# Editing a nanobody against a PepSY domain-containing protein

The target is a PepSY domain-containing protein from Pseudomonadota, or possibly one domain of it. The site centres on a largely nonpolar stretch of helix, and the binder is a 118-residue nanobody. Every structure and binding outcome here comes from prediction, and none is measured.

Target sequence: MKMKYTVITAAAAALIATAGLSAPALATGKMTCDAGPQASWKARAELEAALVTLGWTVKKSKVDGGCYEVYGTTPEGEQVEAYFHPVTLEKLLVSRRGKVLFRKQ

Starting nanobody: EVQLVESGGGLVQPGGSLRLSCAASGFTLSDYLASWVRQAPGKGLEWIGRIDYDGTITYNPSLKSLVTISRDNSKNTLYLQMNSLRAEDTATYYCARINLEVFAMLYWGQGTTVTVSS

The predicted pose of the binder on its target:
């Protein structure tokens, strides 16, 4: 006796068709980067060393959304989540408790 | 060739004092932000303080009472004076430079090791 299971995906997505509006990164405090192949990225440890040289405290860092994300304290004492471009190490977004403190234009 | 060479580390007893030096060559130290950073065994990097282009010194608030940073431009050398040392100050001490406008100009020295032990 052979039993076959069919997975039925009931995605009742009541999508509001609002003409291509996307959730802004500001609302989530998150960011994405299109930084290309990881072979071209600077080491994440190099970012951490540069930030500490500038007076940051780095609690942790990770890759998130194709960016480097850092959790830490700025030289001014602000506890933040910050996003950096992994190729250039450029500061892109800094937020504290969801409030944007800096955004690169 | 850009170089940063730390010296003056060693074994010191608790309560002791130590002065570290960072000799810079291949560039003018006062053209950069220059910092002292340390790493205790098995721990992350800890910023000690920096000296800015204009000579303004900023310290890590948790270390401010224990350390003094100075720069002698005629010797192109950065100093770290440490007092009232404790076992928790055992670390490798690095000097580093960075240009705020050109992030990729980070250079670190090789470090000098300080051991605080009875």
């Amino acid at each position: 006796m052979k039993m076959k299971y069919t997975v039925i995906t009931a995605a009742a997505a009541a999508l509001i068709a609002t003409a291509g509006l996307s959730a802004p990164a500001l609302a989530t405090g998150k960011m994405t980067c299109d930084a290309g192949p990881q072979a071209s990225w600077k080491a994440r440890a190099e970012l951490e060393a540069a930030l500490v040289t500038l007076g940051w405290t780095v609690k942790k860092s990770k890759v998130d959304g194709g960016c480097y994300e850092v959790y830490g304290t700025t030289p001014e004492g602000e506890q933040v989540e910050a996003y950096f471009h992994p190729v250039t190490l450029e500061k892109l977004l800094v937020s504290r408790r969801g409030k944007v403190l800096f955004r690169k234009q | 060739e850009v170089q940063l060479v730390e010296s003056g580390g060693g074994l010191v007893q608790p309560g002791g004092s130590l002065r570290l030096s960072c000799a810079a060559s291949g560039f003018t130290l006062s053209d950069y932000l220059a910092s002292w950073v340390r790493q205790a065994p098995g721990k992350g990097l800890e910023w000690i303080g920096r000296i800015d282009y204009d000579g303004t010194i900023t310290y890590n608030p948790s270390l401010k009472s224990l350390v003094t940073i100075s720069r002698d431009n005629s010797k192109n050398t950065l100093y770290l004076q440490m007092n009232s040392l404790r076992a928790e100050d055992t670390a490798t001490y690095y000097c580093a430079r960075i240009n705020l406008e050109v992030f990729a100009m980070l250079y670190w020295g090789q470090g000098t090791t300080v051991t605080v032990s009875s």

Numbering runs sequentially along each chain rather than following an antibody scheme.

In the starting model, the binder's framework residues Val37, Leu45, Trp47 and Trp108 meet target Ala49, Val52, Thr53 and Gly55. CDR3 lies against the same helix, while CDR1 and CDR2 hydrogen-bond to its backbone. Each candidate is built on and compared with the baseline, the best design so far.

## S35N+R50Y

Which way does S35N+R50Y shift affinity? Downward, the prediction says.

In the baseline, Ser35 of CDR1 rests against target Thr53 and hydrogen-bonds to its backbone, while Arg50 of CDR2 bonds to the backbone of target Leu54. The candidate has no reliable pose. Asparagine and tyrosine can donate hydrogen bonds too, but their geometry may not suit these partners.

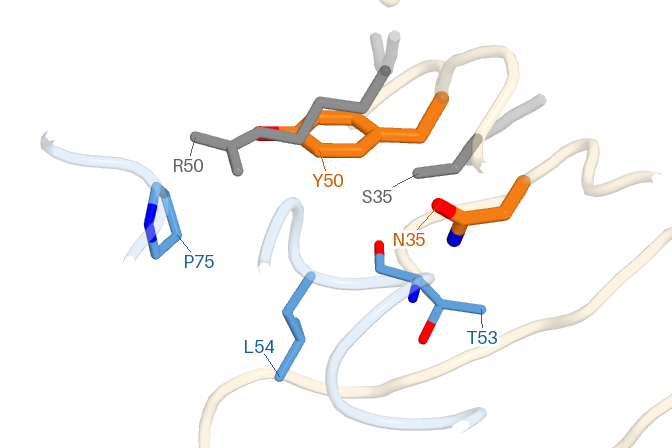
S35N+R50Y near target Thr53, Leu54 and Pro75, with old side chains gray, new ones orange and target residues blue. In every panel, a dashed line is a polar contact in that particular model; some don't hold up in repeat predictions, and the text doesn't count them.

## I98Y

Does I98Y hurt or help binding? It is predicted to hurt.

Ile98 of CDR3 nestles against target Ala50, Thr53 and Leu54. With tyrosine there, the binder cannot be placed with confidence. A large ring tipped with a hydroxyl probably fits this patch less well than a compact hydrocarbon.

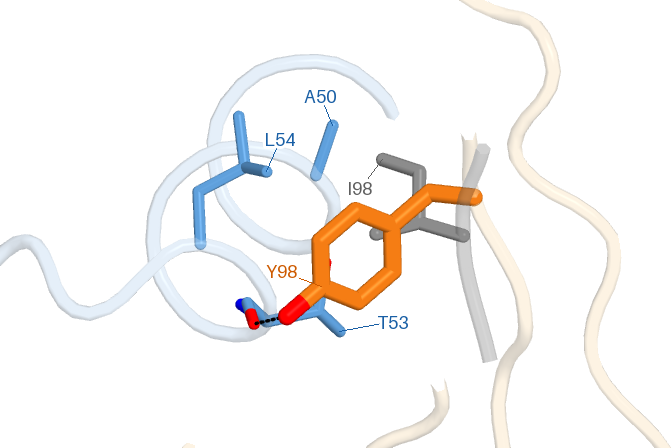
I98Y beside target Ala50, Thr53 and Leu54.

## F103L

Consider F103L: does it raise, lower or preserve binding? It raises predicted binding, and this candidate becomes the baseline.

Phe103 of CDR3 touches target Ala50, Leu51, Leu54 and Leu89. Leucine keeps Ala50 and Leu54, gives up the others and reaches target Phe84. Both side chains are hydrophobic, so shape is the likely difference: leucine may settle between helix and strand more comfortably than a flat ring.

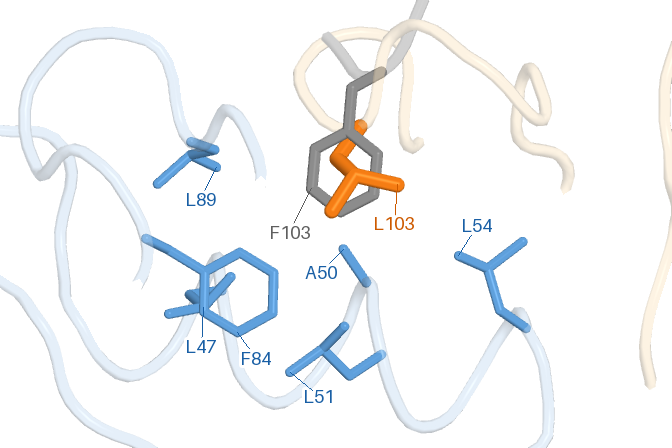
F103L among target Leu47, Ala50, Leu51, Leu54, Phe84 and Leu89.

## S35A+L106Y

Is S35A+L106Y predicted to strengthen or weaken binding? It is predicted to weaken it sharply.

Alanine lacks the hydroxyl with which binder Ser35 can bond to the target Thr53 backbone. In CDR3, tyrosine adds bulk where Leu106 lies against target Ala49, Ala50 and Thr53. No dependable pose emerges, and either edit could be responsible.

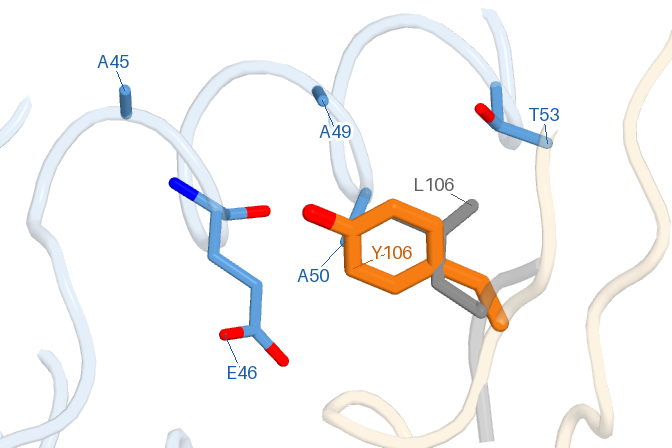
L106Y laid onto the baseline pose, near target Glu46, Ala49, Ala50 and Thr53.

## L33F+A104K

Does L33F+A104K strengthen the binder's hold? No, modelled binding gets much weaker.

Leu33 of CDR1 only grazes target Leu54, and Ala104 of CDR3 sits against target Lys42. The candidate's placement is uncertain. A lysine beside Lys42 may bring charge repulsion, though the larger ring at binder position 33 could also contribute.

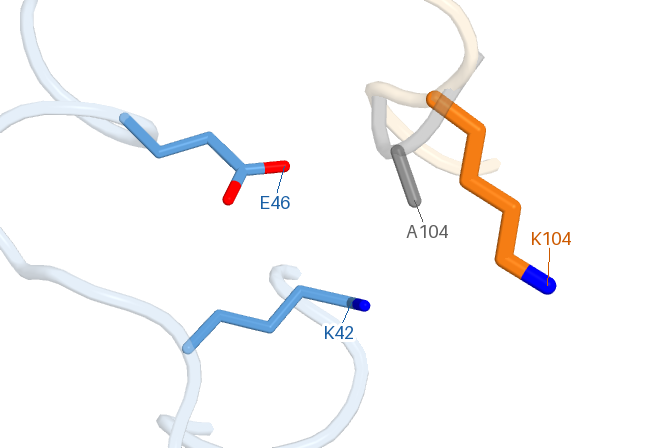
A104K beside target Lys42 and Glu46.

## A96S+L103I

How does A96S+L103I look for binding? Very poor, with a large predicted loss.

In the baseline's CDR3, Ala96 touches target Thr53, and Leu103 meets target Ala50, Leu54 and Phe84. Serine adds polarity, while isoleucine moves a branch closer to the backbone. Either might disturb a close fit, but there is no trustworthy pose to show it.

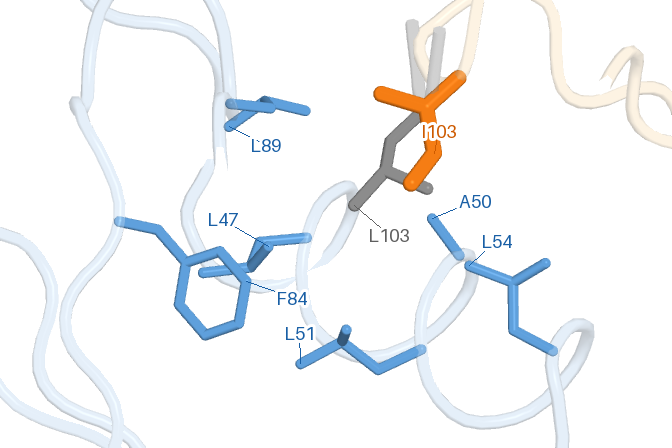
L103I among target Leu47, Ala50, Leu51, Leu54, Phe84 and Leu89.

## R50K+L103V+L106Y

In which direction does R50K+L103V+L106Y move affinity? Predicted affinity drops steeply.

The new contacts cannot be assigned reliably. Lysine keeps the charge of binder Arg50 but may miss its bond to the target Leu54 backbone. In CDR3, valine shortens the reach toward target Phe84, and tyrosine may crowd the helix. Their effects cannot be separated here.

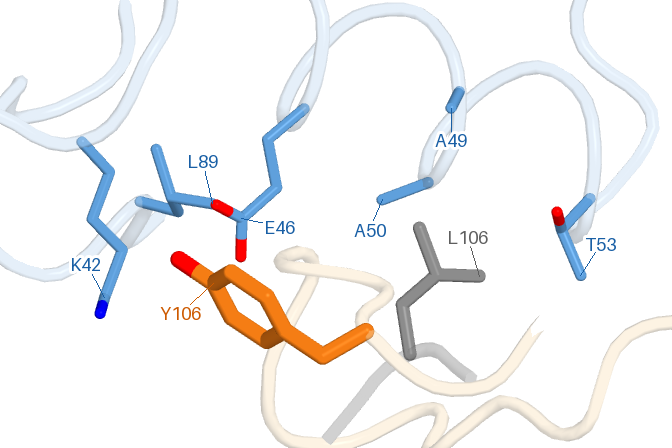
L106Y overlaid on the baseline pose, with target Lys42, Glu46, Ala49, Ala50, Thr53 and Leu89.

## I98V+L100Y

Does I98V+L100Y help or hurt? It hurts computed binding.

Within CDR3, Ile98 covers target Ala50, Thr53 and Leu54, whereas Leu100 only brushes Leu54. Valine is a carbon smaller than isoleucine and may leave a gap. With the pose unresolved, the tyrosine cannot be ruled out as the cause.

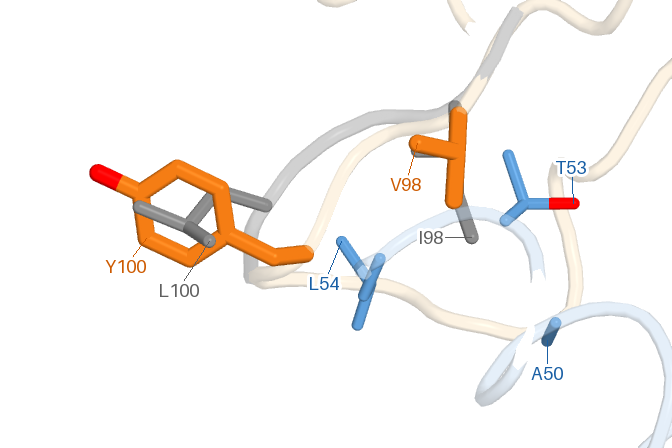
I98V+L100Y laid onto the baseline pose, beside target Ala50, Thr53 and Leu54.

## T58R+E101D

Take T58R+E101D: is binding raised, lowered or preserved? It is predicted to rise, and both edits join the baseline.

Thr58 of CDR2 has no lasting contact with the target, but the longer, positively charged arginine forms a salt bridge with target Glu76, in a loop beyond the helix. CDR3 position 101 has no steady partner before or after. The bridge is the likelier explanation, although T58R is not tested alone.

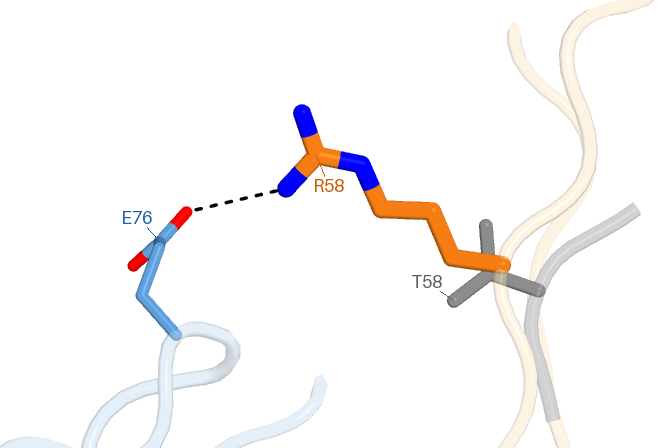
T58R with target Glu76.

## I98V+L106H

Should we expect I98V+L106H to strengthen or weaken binding? The prediction is for much weaker binding.

Binder Ile98 and Leu106 both lean on target Ala50 and Thr53. Trimming one and giving the other a polar ring plausibly erodes that shared hydrophobic surface, but the candidate yields no convincing pose.

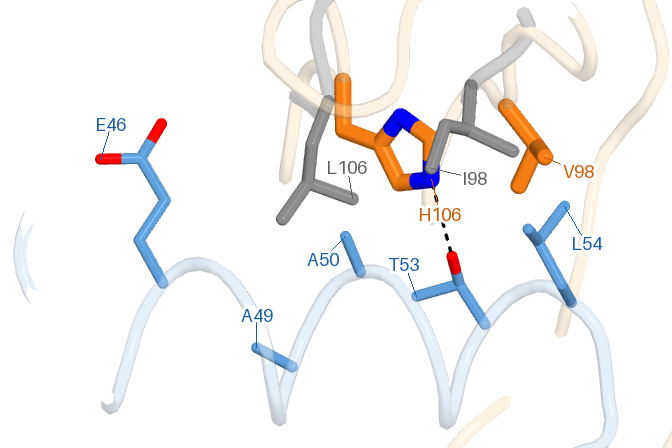
I98V+L106H near target Glu46, Ala49, Ala50, Thr53 and Leu54.

## R50L+I98S+L103V

Does R50L+I98S+L103V tighten the binder's grip? No, predicted binding is far weaker.

Binder Leu50 touches target Leu54 without arginine's hydrogen bond. Binder Ser98 loses target Ala50 and only skims Thr53 and Leu54, while binder Val103 keeps target Ala50 but trades Leu54 and Phe84 for Leu89.

The whole pose also shifts. Framework Val37 and Trp47 gain contact with target Thr53, but binder Arg58 loses its bridge to target Glu76, and binder Ala104 leaves target Lys42. The new packing apparently cannot make up for these losses.

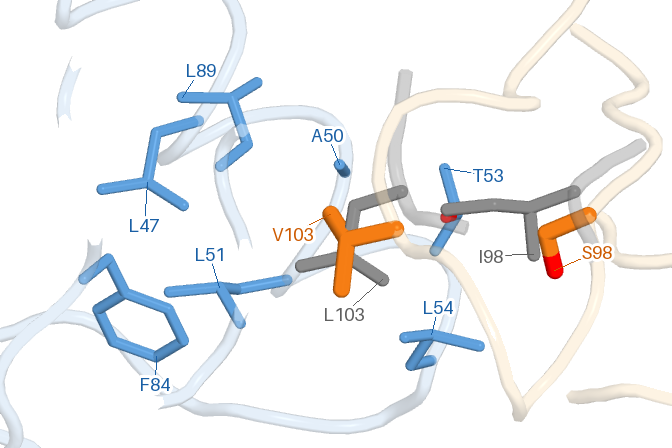
I98S+L103V among target Ala50, Thr53, Leu54, Phe84 and Leu89.

## R50F

How does R50F look for binding? Poor: modelled binding deteriorates greatly.

The binder's new phenylalanine rests against target Leu54, but its side chain cannot donate the hydrogen bond that Arg50 makes to that residue's backbone. Carbonyls at the end of a helix often need a partner and favor nearby positive charge. This lone edit suggests that nonpolar contact is no substitute.

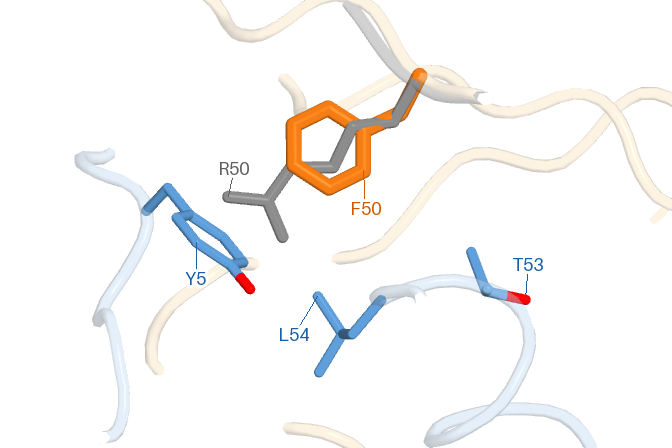
R50F, with the old binder laid onto the new pose, near target Tyr5, Thr53 and Leu54.

## R50M+I98F

Where does R50M+I98F send affinity? Far downward, in the prediction.

Methionine cannot reproduce the bond from binder Arg50 to target Leu54, and phenylalanine puts a ring where binder Ile98 fits the helix. No clear pose results, but both concerns echo the earlier single edits at these positions.

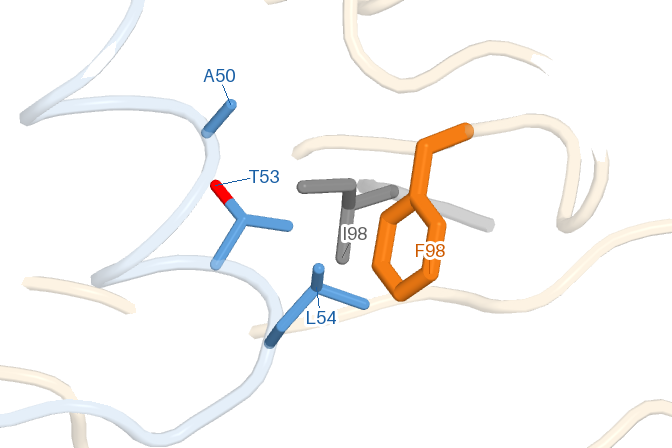
I98F beside target Ala50, Thr53 and Leu54.

## V102D+A104L

Does V102D+A104L hurt or help binding? It is predicted to help, and both edits are carried forward.

Ala104 of CDR3 contacts only target Lys42. Leucine keeps that contact and extends to target Thr88 and Leu89, while binder position 102 has no persistent contact as either valine or aspartate. The wider packing probably explains the gain, though the aspartate may contribute indirectly.

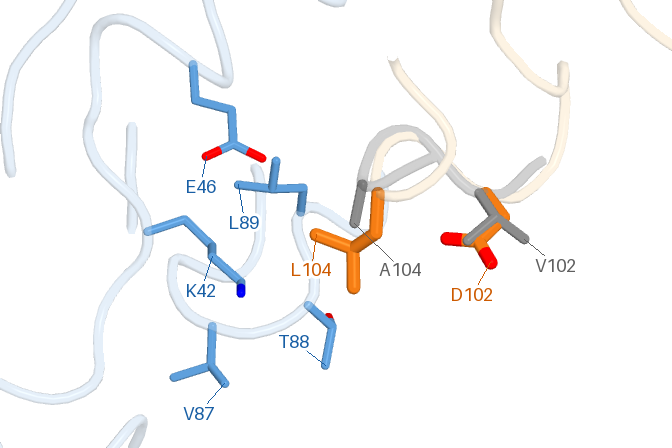
V102D+A104L with target Lys42, Glu46, Val87, Thr88 and Leu89.

## R50E+L104H

Consider R50E+L104H: does it raise, lower or preserve binding? It lowers predicted binding severely.

Glutamate reverses the charge of binder Arg50 and removes the donor facing the target Leu54 backbone. Histidine brings polarity where binder Leu104 meets target Lys42, Thr88 and Leu89. Both are plausible liabilities, though the modelled complex is too uncertain to inspect.

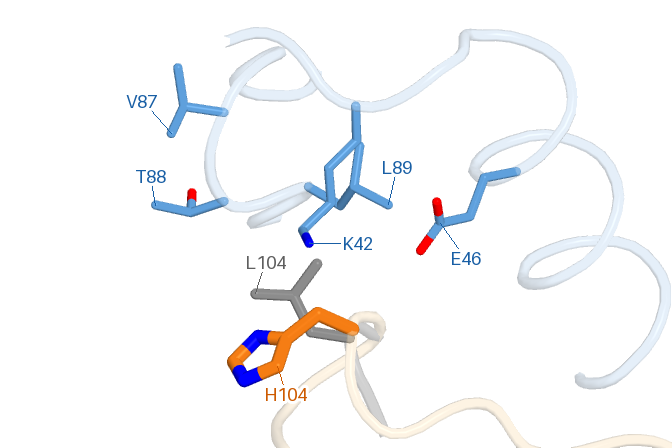
L104H near target Lys42, Glu46, Val87, Thr88 and Leu89.

## N99R+M105S+Y107V

Is N99R+M105S+Y107V expected to strengthen or weaken binding? It is expected to strengthen it, so this candidate becomes the baseline.

None of these CDR3 positions touches the target consistently, before or after, so their contacts do not explain the result. An effect on the loop's shape is one possibility.

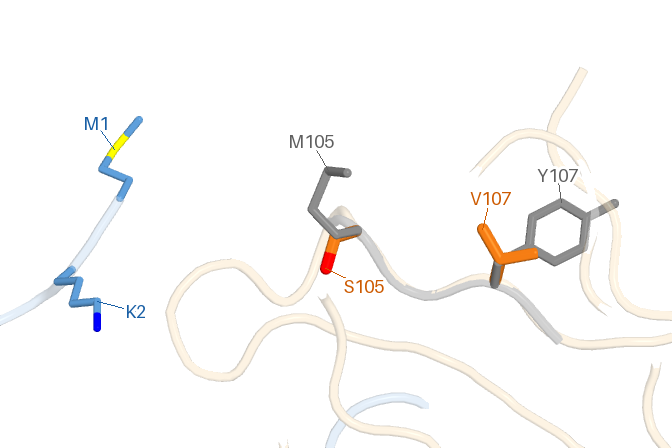
M105S+Y107V with target Met1 and Lys2.

## S35Y+R58L+L103M

Does S35Y+R58L+L103M strengthen the hold on the target? No, computed binding becomes far weaker.

In this baseline, binder Arg58 bridges to target Glu76, and also touches target Pro75 and hydrogen-bonds to its backbone. Leucine's side chain can make neither polar interaction. Tyrosine may be too large to replace binder Ser35 beside target Thr53, and methionine may fit target Ala50, Leu54, Phe84 and Leu89 differently from binder Leu103. The candidate has no credible pose, and the loss cannot be pinned on one edit.

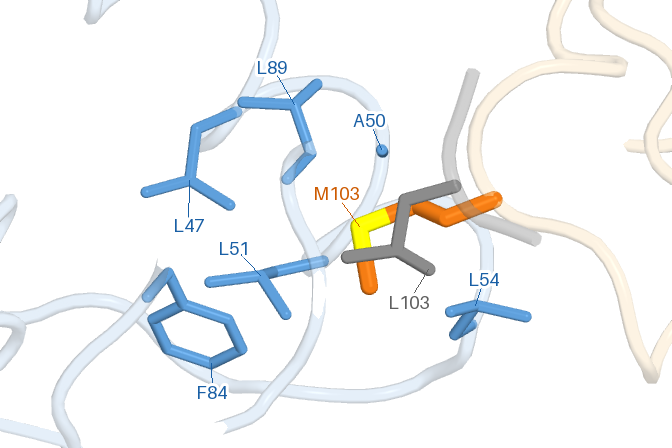
L103M among target Leu47, Ala50, Leu51, Leu54, Phe84 and Leu89.

## The resulting design

The best design of the series carries T58R+N99R+E101D+V102D+F103L+A104L+M105S+Y107V. It ranks far above the start, and its interface is predicted with confidence.

Its sequence: EVQLVESGGGLVQPGGSLRLSCAASGFTLSDYLASWVRQAPGKGLEWIGRIDYDGTIRYNPSLKSLVTISRDNSKNTLYLQMNSLRAEDTATYYCARIRLDDLLSLVWGQGTTVTVSS

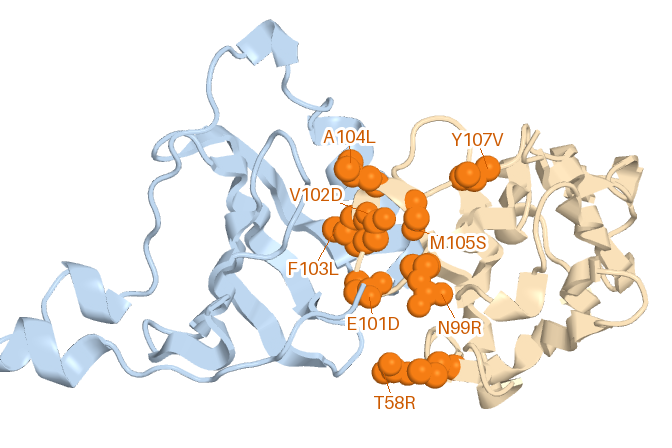
The whole final complex, with the target pale blue, the binder pale orange and side chains that differ from the start as orange spheres.

## What this target wants from a binder

The predictions favor a close-fitting aliphatic CDR3 surface against the target helix, with isoleucine at binder position 98 and leucines at 103 and 106. Another leucine at 104 extends that surface to target Lys42, Thr88 and Leu89. Framework Val37, Leu45, Trp47 and Trp108 also line the interface, though no edit tests them.

Around this core, the favored polar residues are binder Ser35 and Arg50, which bond to the backbone of target Thr53 and Leu54, and binder Arg58, which reaches target Pro75 and Glu76. Arg50 has the strongest support, since every candidate replacing it is predicted to bind worse.

Single edits argue against phenylalanine at binder positions 50 and 103 and tyrosine at 98. More tentatively, combined edits argue against replacing Ser35 or Ala96, shrinking Ile98, reshaping Leu103, or putting charged or polar side chains at 104 or polar rings at 106.